Side-chain replacements in a minibinder against a plasmid stabilization element

The target is a plasmid stabilization element from Hyphomicrobiales: MAPRVLILPTALDNYRLAVRETARKWSTEQAKAYSRLLRAGFEGIPEAYARVRIKKDERVGNSLFRLYKIEHHYAVYIVVDDSTFVIAAVLHERMDIPAQLRTIERLTDREYAALMGHPRPKS

The starting binder has 75 residues: DLFELLEKASFEEYGDIIEILKKLMKKEPELFGITLEEFKSNAERYVKNGESESIYQLLKSVIFNYTRNKEGKEQ

Here is the predicted structure of the unmutated complex.
């Protein structure tokens, strides 16, 4: 079964903002390139998870969030099973990641449950 | 534009948006993250139970994923 990667609305908003910021700071051409790079990176999450599934980034603590770095951003993702992954946020690498995760957790829970039909797993 | 339809629709009008998405899932299932059966099951439950915020968030997520994947495929 081919793996699938889903994106929650908050993560999509984060992604769109990152692309718009790139266009403003650099150029439309660079924003298009960065958009493609982020999209390709999201598709790499299943393979990345398969390689390092036991070890988690310390910044996520005891949460079930995982981090995958794509250039200057982290994709915050949730593993539903070996074939299904949900991106909950896209955060710039310079952000206070633990603080950002705490800020978005309630919204992520709501969005995840609506999409998946069941609550987000905890711990 | 499906986002405009969603934002202008009342809860009673979500049924029309659901049917549009079902048709798109049948035609281009590879552009959606969830399956048609998962979508139907969740949407029917939310509508039956009057869970207006849950159905709105489901529709928003499905439309966002479809739109993003469609744009990526066409680039």
């Amino acid at each position: 079964m081919a793996p699938r990667v889903l994106i929650l609305p908050t993560a999509l908003d984060n992604y769109r903002l990152a692309v718009r910021e790139t266009a403003r700071k650099w150029s439309t051409e660079q924003a298009k390139a960065y958009s493609r790079l982020l999209r390709a990176g999201f598709e790499g999450i299943p393979e990345a998870y398969a390689r390092v599934r036991i070890k988690k980034d310390e910044r996520v603590g005891n949460s079930l969030f995982r981090l995958y770095k794509i250039e200057h951003h982290y994709a915050v993702y949730i593993v539903v099973d070996d074939s299904t992954f949900v991106i909950a946020a896209v955060l710039h690498e310079r952000m206070d990641i633990p603080a950002q995760l705490r800020t978005i957790e309630r919204l992520t829970d709501r969005e995840y449950a609506a999409l998946m039909g069941h609550p987000r797993p905890k711990s | 534009d499906l986002f405009e339809l969603l934002e202008k629709a009342s809860f009673e009008e979500y049924g029309d948006i659901i049917e549009i998405l079902k048709k798109l899932m049948k035609k281009e299932p590879e552009l959606f993250g969830i399956t048609l059966e998962e979508f139907k099951s969740n949407a029917e439950r939310y509508v039956k139970n009057g869970e207006s915020e849950s159905i709105y968030q489901l529709l928003k997520s499905v439309i966002f994923n479809y739109t993003r994947n469609k744009e990526g495929k066409e680039q």

The site includes target strand residues Arg4, Leu6 and Ile7, a helix bearing Pro9 and Leu12, and a helical stretch from Arg110 that leads into a loop at Gly117. The binder meets it with helices 3 and 4 and the loop before helix 3. All structures and binding outcomes here are computed, and none is measured. Each mutant is made from the best design so far, called the template, and compared with it.

1. Problem: Tyr46, in binder helix 3, rests against target Ala114 and hydrogen-bonds to the backbone of Ala113 and Ala114. Is the Tyr46Asn mutant predicted to bind worse than the template? Solution: Yes, it is worse, and Tyr46 stays. The mutant cannot be placed reliably on the target. Asparagine can form hydrogen bonds, but probably lacks the reach and packing surface of tyrosine.

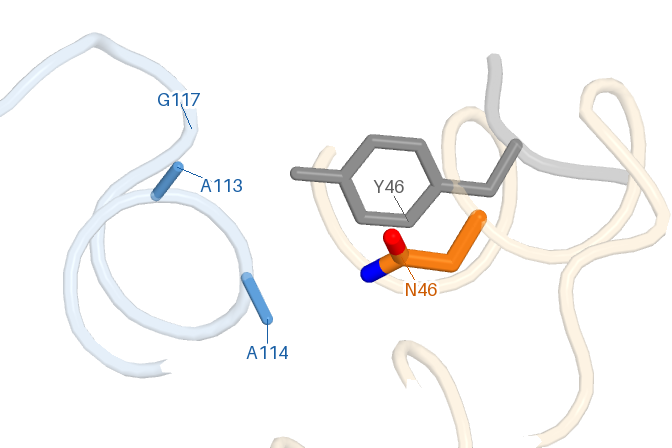
Tyr46Asn beside target Ala113, Ala114 and Gly117, with the old side chain gray, the new one orange and target residues blue. Dashes in these pictures mark polar contacts in a single prediction; a bond that most other predictions lack is treated as absent in the text.

2. Problem: Asn42, also in binder helix 3, hydrogen-bonds to the backbone of target Leu115. Is predicted binding worse or better with Asn42Val? Solution: Worse, so the template is unchanged. No dependable bound arrangement emerges. Valine has no polar side-chain group to make that bond, and its branching suits helices poorly, so either property may contribute.

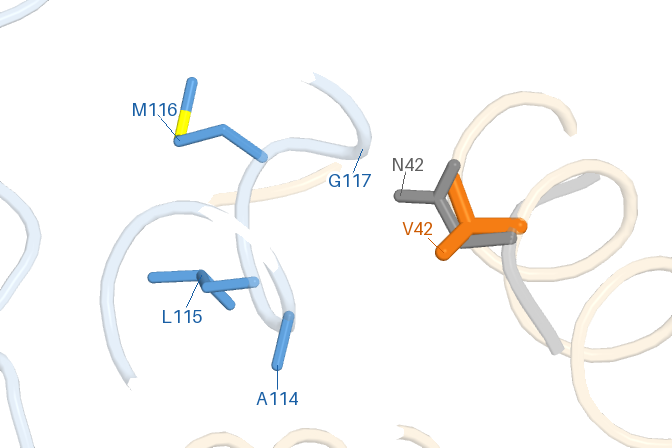
Asn42Val laid onto the template's pose, with target Ala114, Leu115, Met116 and Gly117.

3. Problem: Gln57, in binder helix 4, only grazes target Pro9, Glu111 and Ala114. Is any binding penalty expected from Gln57Leu? Solution: None; it brings a large predicted bonus, and this mutant becomes the template. Leu57 packs against target Arg110 and Glu111, while binder Asn65 gains packing with target Ile7. Charged side chains have nonpolar stems, and leucine's shape seems to fit these well.

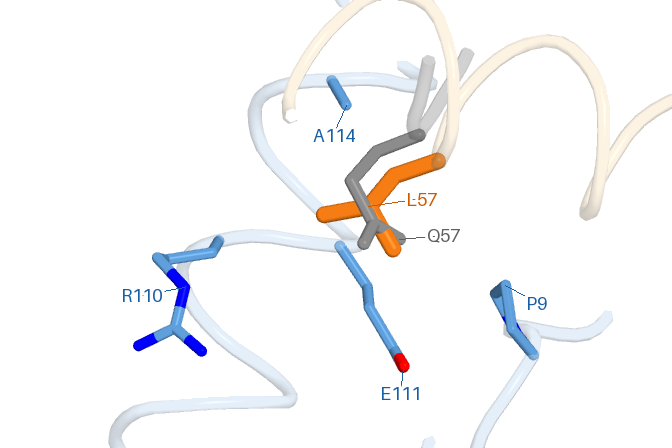
Gln57Leu among target Pro9, Arg110, Glu111 and Ala114.

4. Problem: Ser54, in binder helix 4, has only faint contact with target Ala114. If Ser54Ala were adopted, would it be worth keeping? Solution: Not especially; computed binding barely changes, and Ser54 stays. Alanine meets Ala114 just as lightly, and binder Asn65 loses its packing with target Ile7. The serine hydroxyl appears to contribute little.

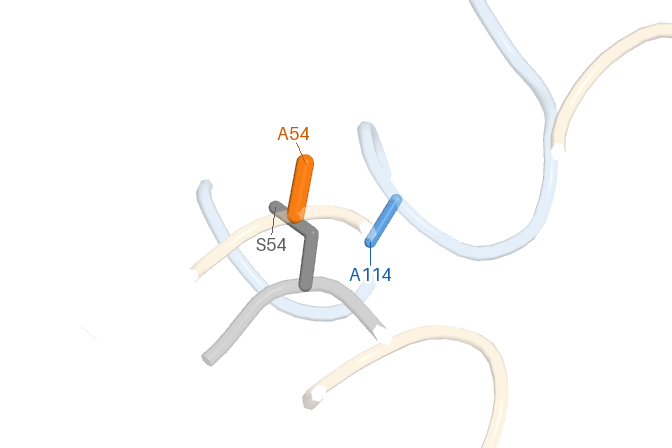
Ser54Ala next to target Ala114.

5. Problem: Thr35, in the binder loop before helix 3, just brushes target Arg4. Is the Thr35Tyr mutant expected to bind worse than the template? Solution: Yes, far worse, and it is set aside. Its position on the target is uncertain, and threonine's slight contact does not explain so large a loss. The loop may be unable to hold its shape around a bulky ring.

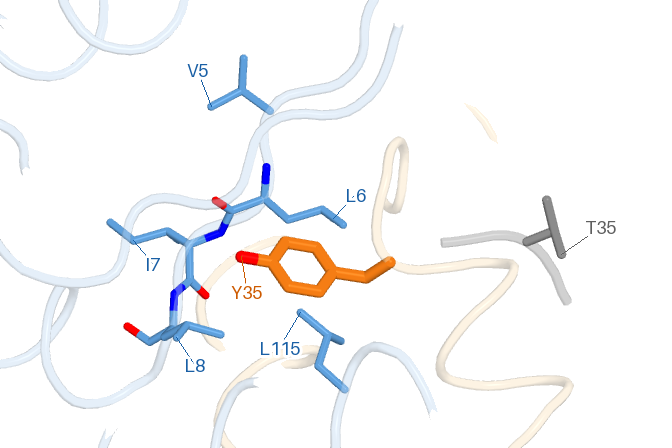
Thr35Tyr overlaid on the template's pose, with target Val5, Leu6, Ile7, Leu8 and Leu115.

6. Problem: Ser61, in binder helix 4, lies against target Pro9 and hydrogen-bonds to the backbone of target Ile7. Is modelled binding worse or better with Ser61Val? Solution: Far worse, so Ser61 remains. Valine touches target Pro9 and Leu115 but cannot make the bond. Binder Ile34 loses target Leu6 and Leu115, binder Leu57 trades target Arg110 for Ala114, and binder Phe3 gains target Leu12 and Arg16. These scattered changes suggest that the extra bulk shifts how the binder sits.

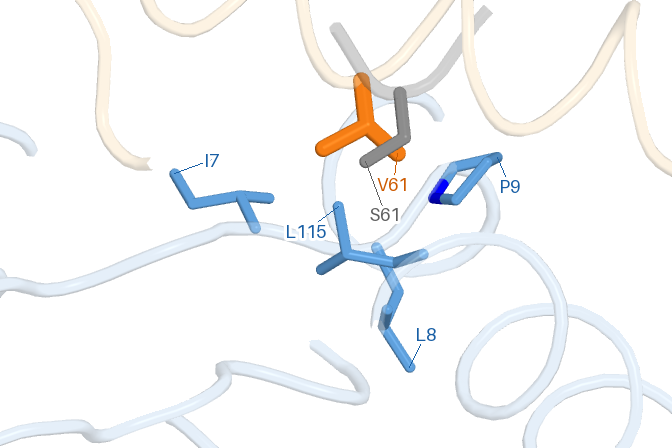
Ser61Val with target Ile7, Leu8, Pro9 and Leu115.

7. Problem: Glu38, in binder helix 3, forms a salt bridge with target Arg4. Any predicted binding penalty from Glu38Asp? Solution: Yes, a penalty, and Glu38 is retained. Asp38 makes no lasting contact with the target, and a salt bridge between binder Lys60 and target Asp13 also disappears. Aspartate keeps the charge but is one carbon shorter, probably too short to hold Arg4.

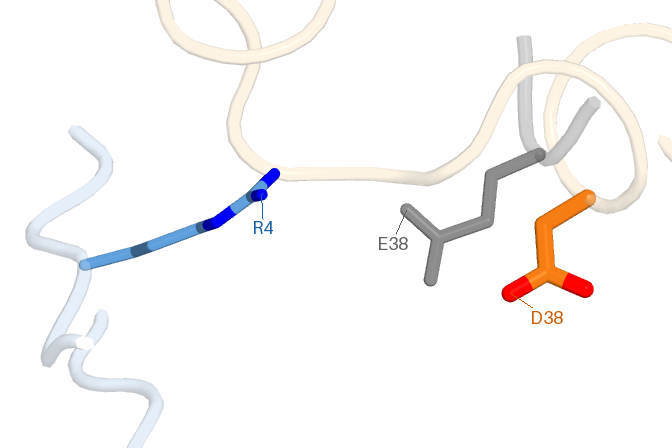
Glu38Asp and target Arg4.

8. Problem: Phe64, in binder helix 4, leans on target Leu12. If Phe64Tyr were adopted, would it be worth keeping? Solution: Yes, predicted binding improves, and Tyr64 joins the template. It packs against target Pro9 and Leu12 and hydrogen-bonds to target Asp13. Binder Lys60 loses its bridge to that aspartate, and binder Arg68 its packing with target Arg39. Keeping the ring while adding a hydroxyl near an acidic partner seems to outweigh those losses.

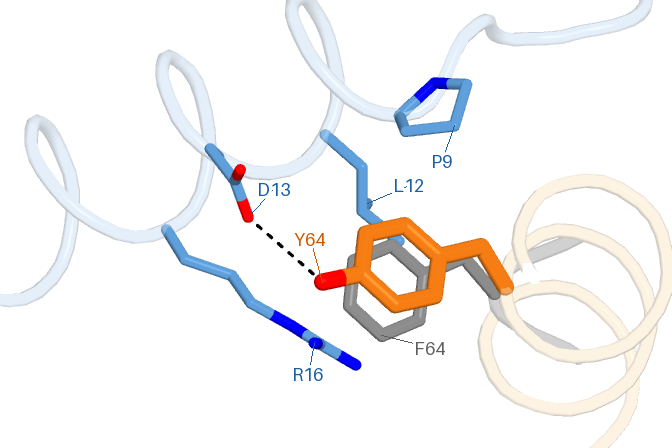
Phe64Tyr with target Pro9, Leu12, Asp13 and Arg16.

9. Problem: Binder Tyr46 still covers target Ala114 and bonds to the backbone there and at Ala113. Is the Tyr46Arg mutant predicted to bind worse than the template? Solution: Yes, much worse, and tyrosine stays. The modelled complex is too uncertain to show new contacts. Arginine is long and donates hydrogen bonds, but its flexible, charged chain is probably a poor substitute for a rigid ring.

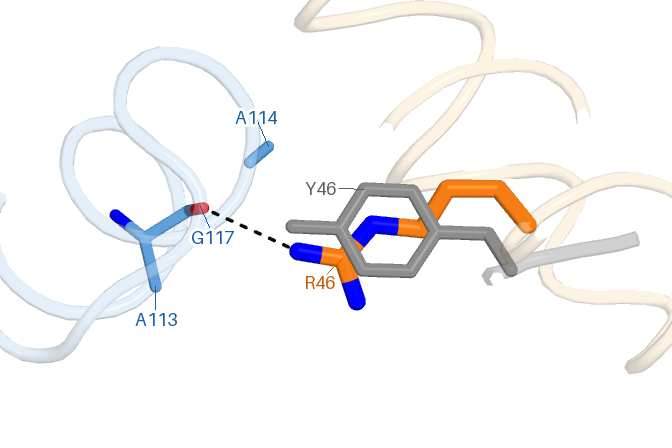
Tyr46Arg near target Ala113, Ala114 and Gly117.

10. Problem: Tyr46Val puts a small nonpolar group in place of the same binder ring at target Ala113 and Ala114. Is computed binding worse or better with it? Solution: Far worse, so the template stands. Val46 scarcely reaches Ala114, and the backbone bonds are gone. Binder Lys60 regains its bridge to target Asp13 and binder Gln75 meets target Arg36, without making up the loss. Nonpolar character alone appears insufficient here.

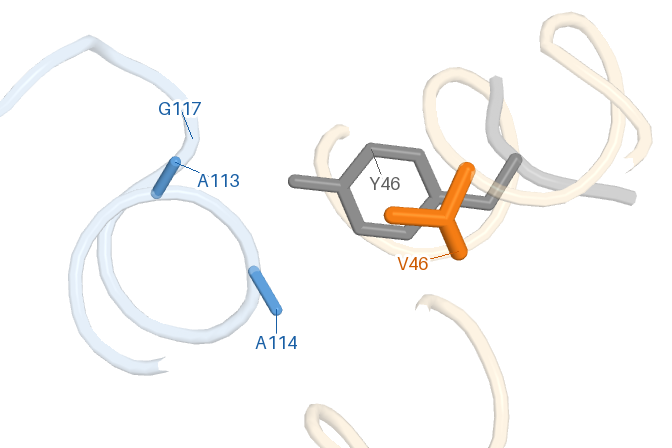
Tyr46Val near target Ala113, Ala114 and Gly117.

11. Problem: Phe3, in binder helix 1, makes only glancing contact with target Arg16. Any binding penalty from Phe3Glu? Solution: None; the prediction is a bonus, and Glu3 is carried forward. It forms a salt bridge with Arg16. The likely reason is that an underused nonpolar ring gives way to a charge that complements its neighbour on the target.

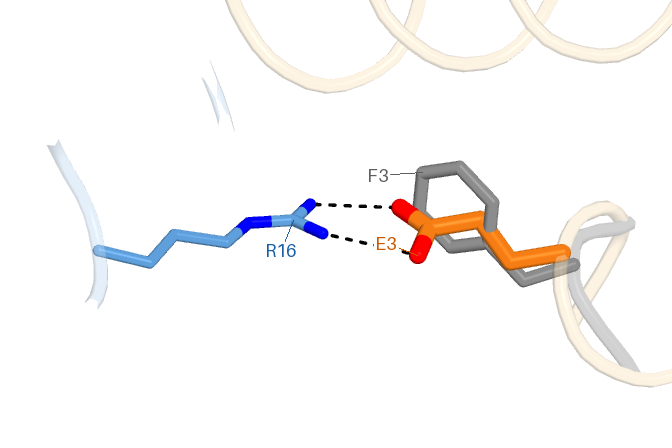
Phe3Glu and target Arg16.

12. Problem: Binder Leu57 sits against target Arg110 and Glu111. If Leu57Ile were adopted, would it be worth keeping? Solution: No, predicted binding declines sharply, and Leu57 stays. Isoleucine touches target Glu111 and Ala114 but leaves Arg110, and binder Tyr64 loses its bond to target Asp13. Leucine and isoleucine are the same size, so branching closer to the backbone probably spoils the fit.

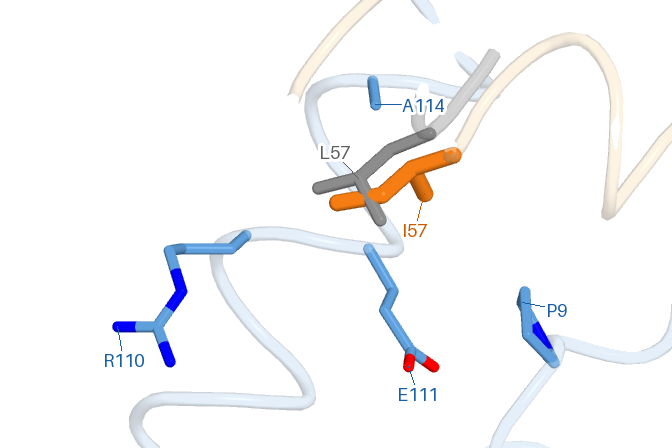
Leu57Ile among target Pro9, Arg110, Glu111 and Ala114.

13. Problem: Gly33, in the binder loop before helix 3, hydrogen-bonds through its backbone to target Arg4. Is the Gly33Glu mutant expected to bind worse than the template? Solution: Yes, it is worse, and glycine remains. Glu33 keeps the bond and adds packing with target Val5 and Leu6, but binder Ile34 loses its own contact with Leu6. A side chain here may displace its neighbour or strain a turn that glycine adopts easily.

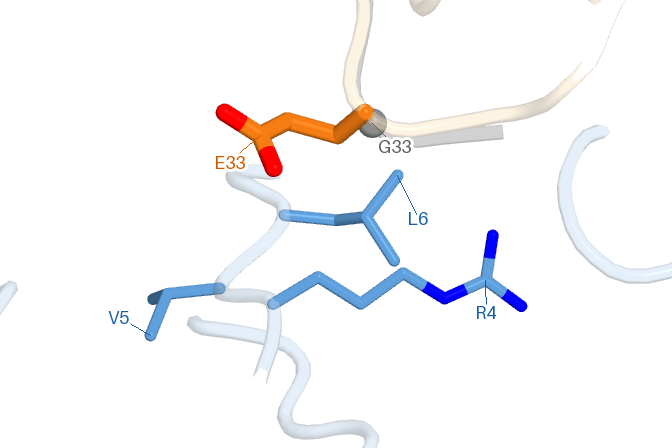
Gly33Glu along target Arg4, Val5 and Leu6.

14. Problem: Lys60, in binder helix 4, rests on target Pro9. Is predicted binding worse or better with Lys60His? Solution: Much worse, so lysine is kept. Histidine still meets Pro9, while binder Ser61 loses target Leu115 and binder Leu57 gains target Ala114. The ring may nudge helix 4, but these modest changes do not fully explain the drop.

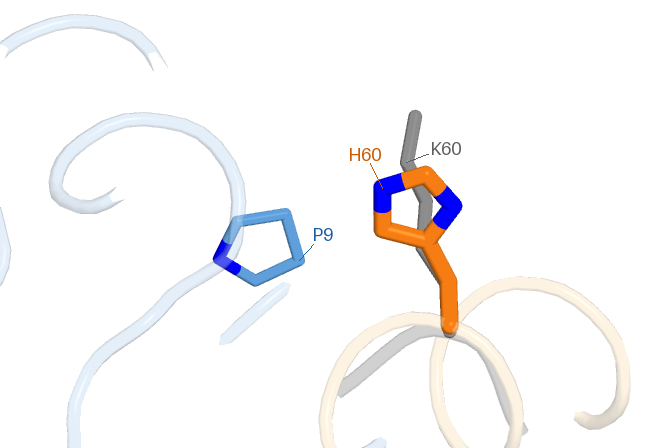
Lys60His beside target Pro9.

15. Problem: Asn65, in binder helix 4, contacts target Leu6 and Ile7 and hydrogen-bonds to the Ile7 backbone. Any computed binding penalty from Asn65Tyr? Solution: Yes, a heavy one, and Asn65 stays. Tyrosine keeps only the Leu6 contact. Binder Leu57 gains target Ala114 as binder Leu58 loses it, binder Tyr64 loses its bond to target Asp13, and binder Arg68 leaves target Leu12. A compact amide probably fits against the strand where a large ring cannot.

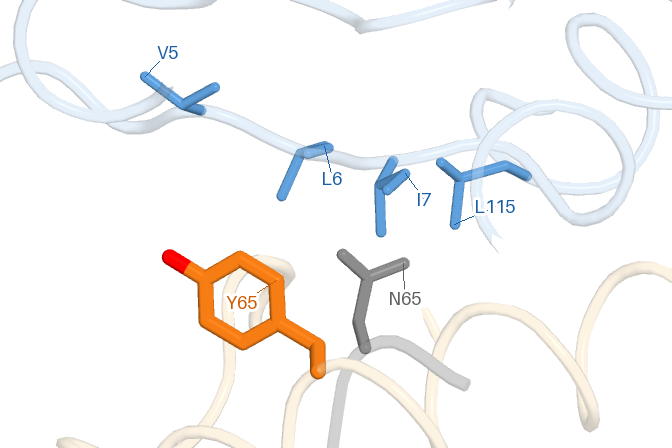
Asn65Tyr with target Val5, Leu6, Ile7 and Leu115.

16. Problem: Arg45, in binder helix 3, only skims target Gly117 in the template. If Arg45Lys were adopted, would it be worth keeping? Solution: Not especially; predicted binding is about the same, and Arg45 remains. Lysine hydrogen-bonds to the Gly117 backbone. Both side chains are long and positive, and a bond at this edge of the site may gain little over bonding to water.

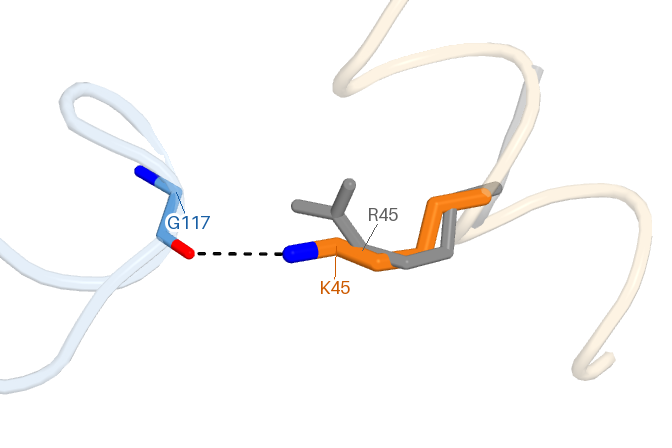
Arg45Lys next to target Gly117.

17. Problem: Leu57Ala trims the binder side chain that lies on target Arg110 and Glu111 to a methyl group. Is this mutant predicted to bind worse than the template? Solution: Yes, far worse, and leucine is retained. Ala57 merely brushes target Ala114. Binder Glu53 loses its salt bridge to target Arg110, and binder Tyr64 its bond to target Asp13. Alanine likely leaves a gap that loosens the seating of helix 4.

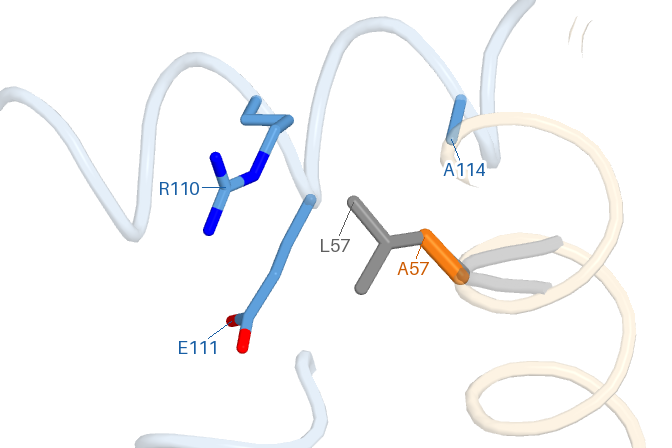
Leu57Ala with target Arg110, Glu111 and Ala114.

18. Problem: Arg68, in binder helix 4, packs against target Ile7 and Leu12, hydrogen-bonds to the backbone of target Val5 and forms a salt bridge with target Glu43. Is modelled binding worse or better with Arg68Phe? Solution: Better, and Phe68 enters the template. It nestles among target Leu12, Tyr15, Arg39 and Phe42, and its backbone bonds to Arg39. Binder Gln75 also gains a hydrogen bond to target Ser35. Burying a ring in this largely nonpolar patch probably outweighs arginine's lost polar contacts.

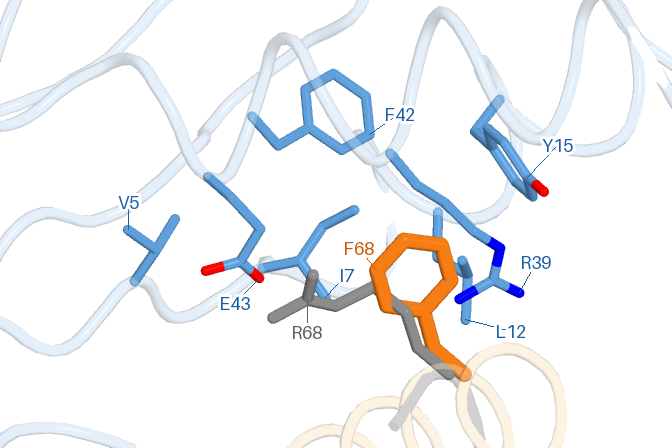
Arg68Phe with target Val5, Ile7, Leu12, Tyr15, Arg39, Phe42 and Glu43.

The best design overall is Phe3Glu/Gln57Leu/Phe64Tyr/Arg68Phe. It is predicted to bind far better than the starting binder, and its interface is modelled with confidence.

Its sequence is: DLEELLEKASFEEYGDIIEILKKLMKKEPELFGITLEEFKSNAERYVKNGESESIYLLLKSVIYNYTFNKEGKEQ

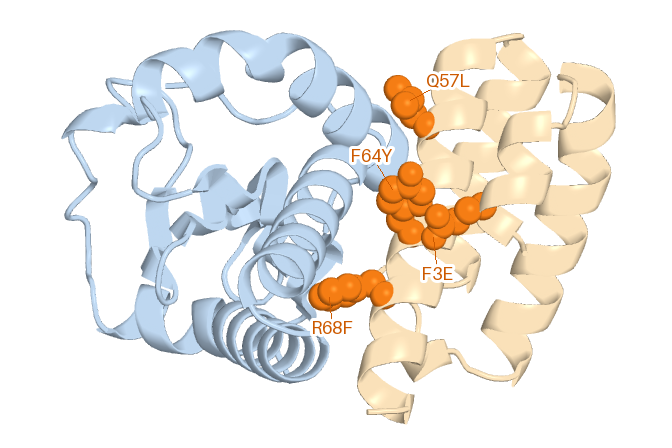
The whole final complex, with the target pale blue, the binder pale orange and the side chains that differ from the start as orange spheres.

What does this target want from a binder? Along binder helix 4, the predictions favor leucine at 57 against target Arg110 and Glu111, tyrosine at 64 over target Pro9 and Leu12, and phenylalanine at 68 in the patch around target Tyr15 and Phe42. The bond from binder Tyr64 to target Asp13 is absent from the final model, so its role is uncertain. Between these binder positions, the preferences are lysine at 60, a small serine at 61 and asparagine at 65 for the target's Ile7 backbone.

Elsewhere, the predictions favor binder Asn42 and Tyr46 for hydrogen bonds to the target backbone from Ala113 to Leu115, and glutamates at binder positions 3 and 38 for target Arg16 and Arg4, respectively. Binder positions 45 and 54 tolerate the conservative replacements tried.

On the binder, the predictions weigh against added bulk at 33, 35, 61 and 65, a shorter acid at 38, valine at 42, histidine at 60, and giving up the tyrosine at 46 or the leucine at 57. Matching charge or size is not enough to preserve predicted binding, since reach and shape appear to matter as well.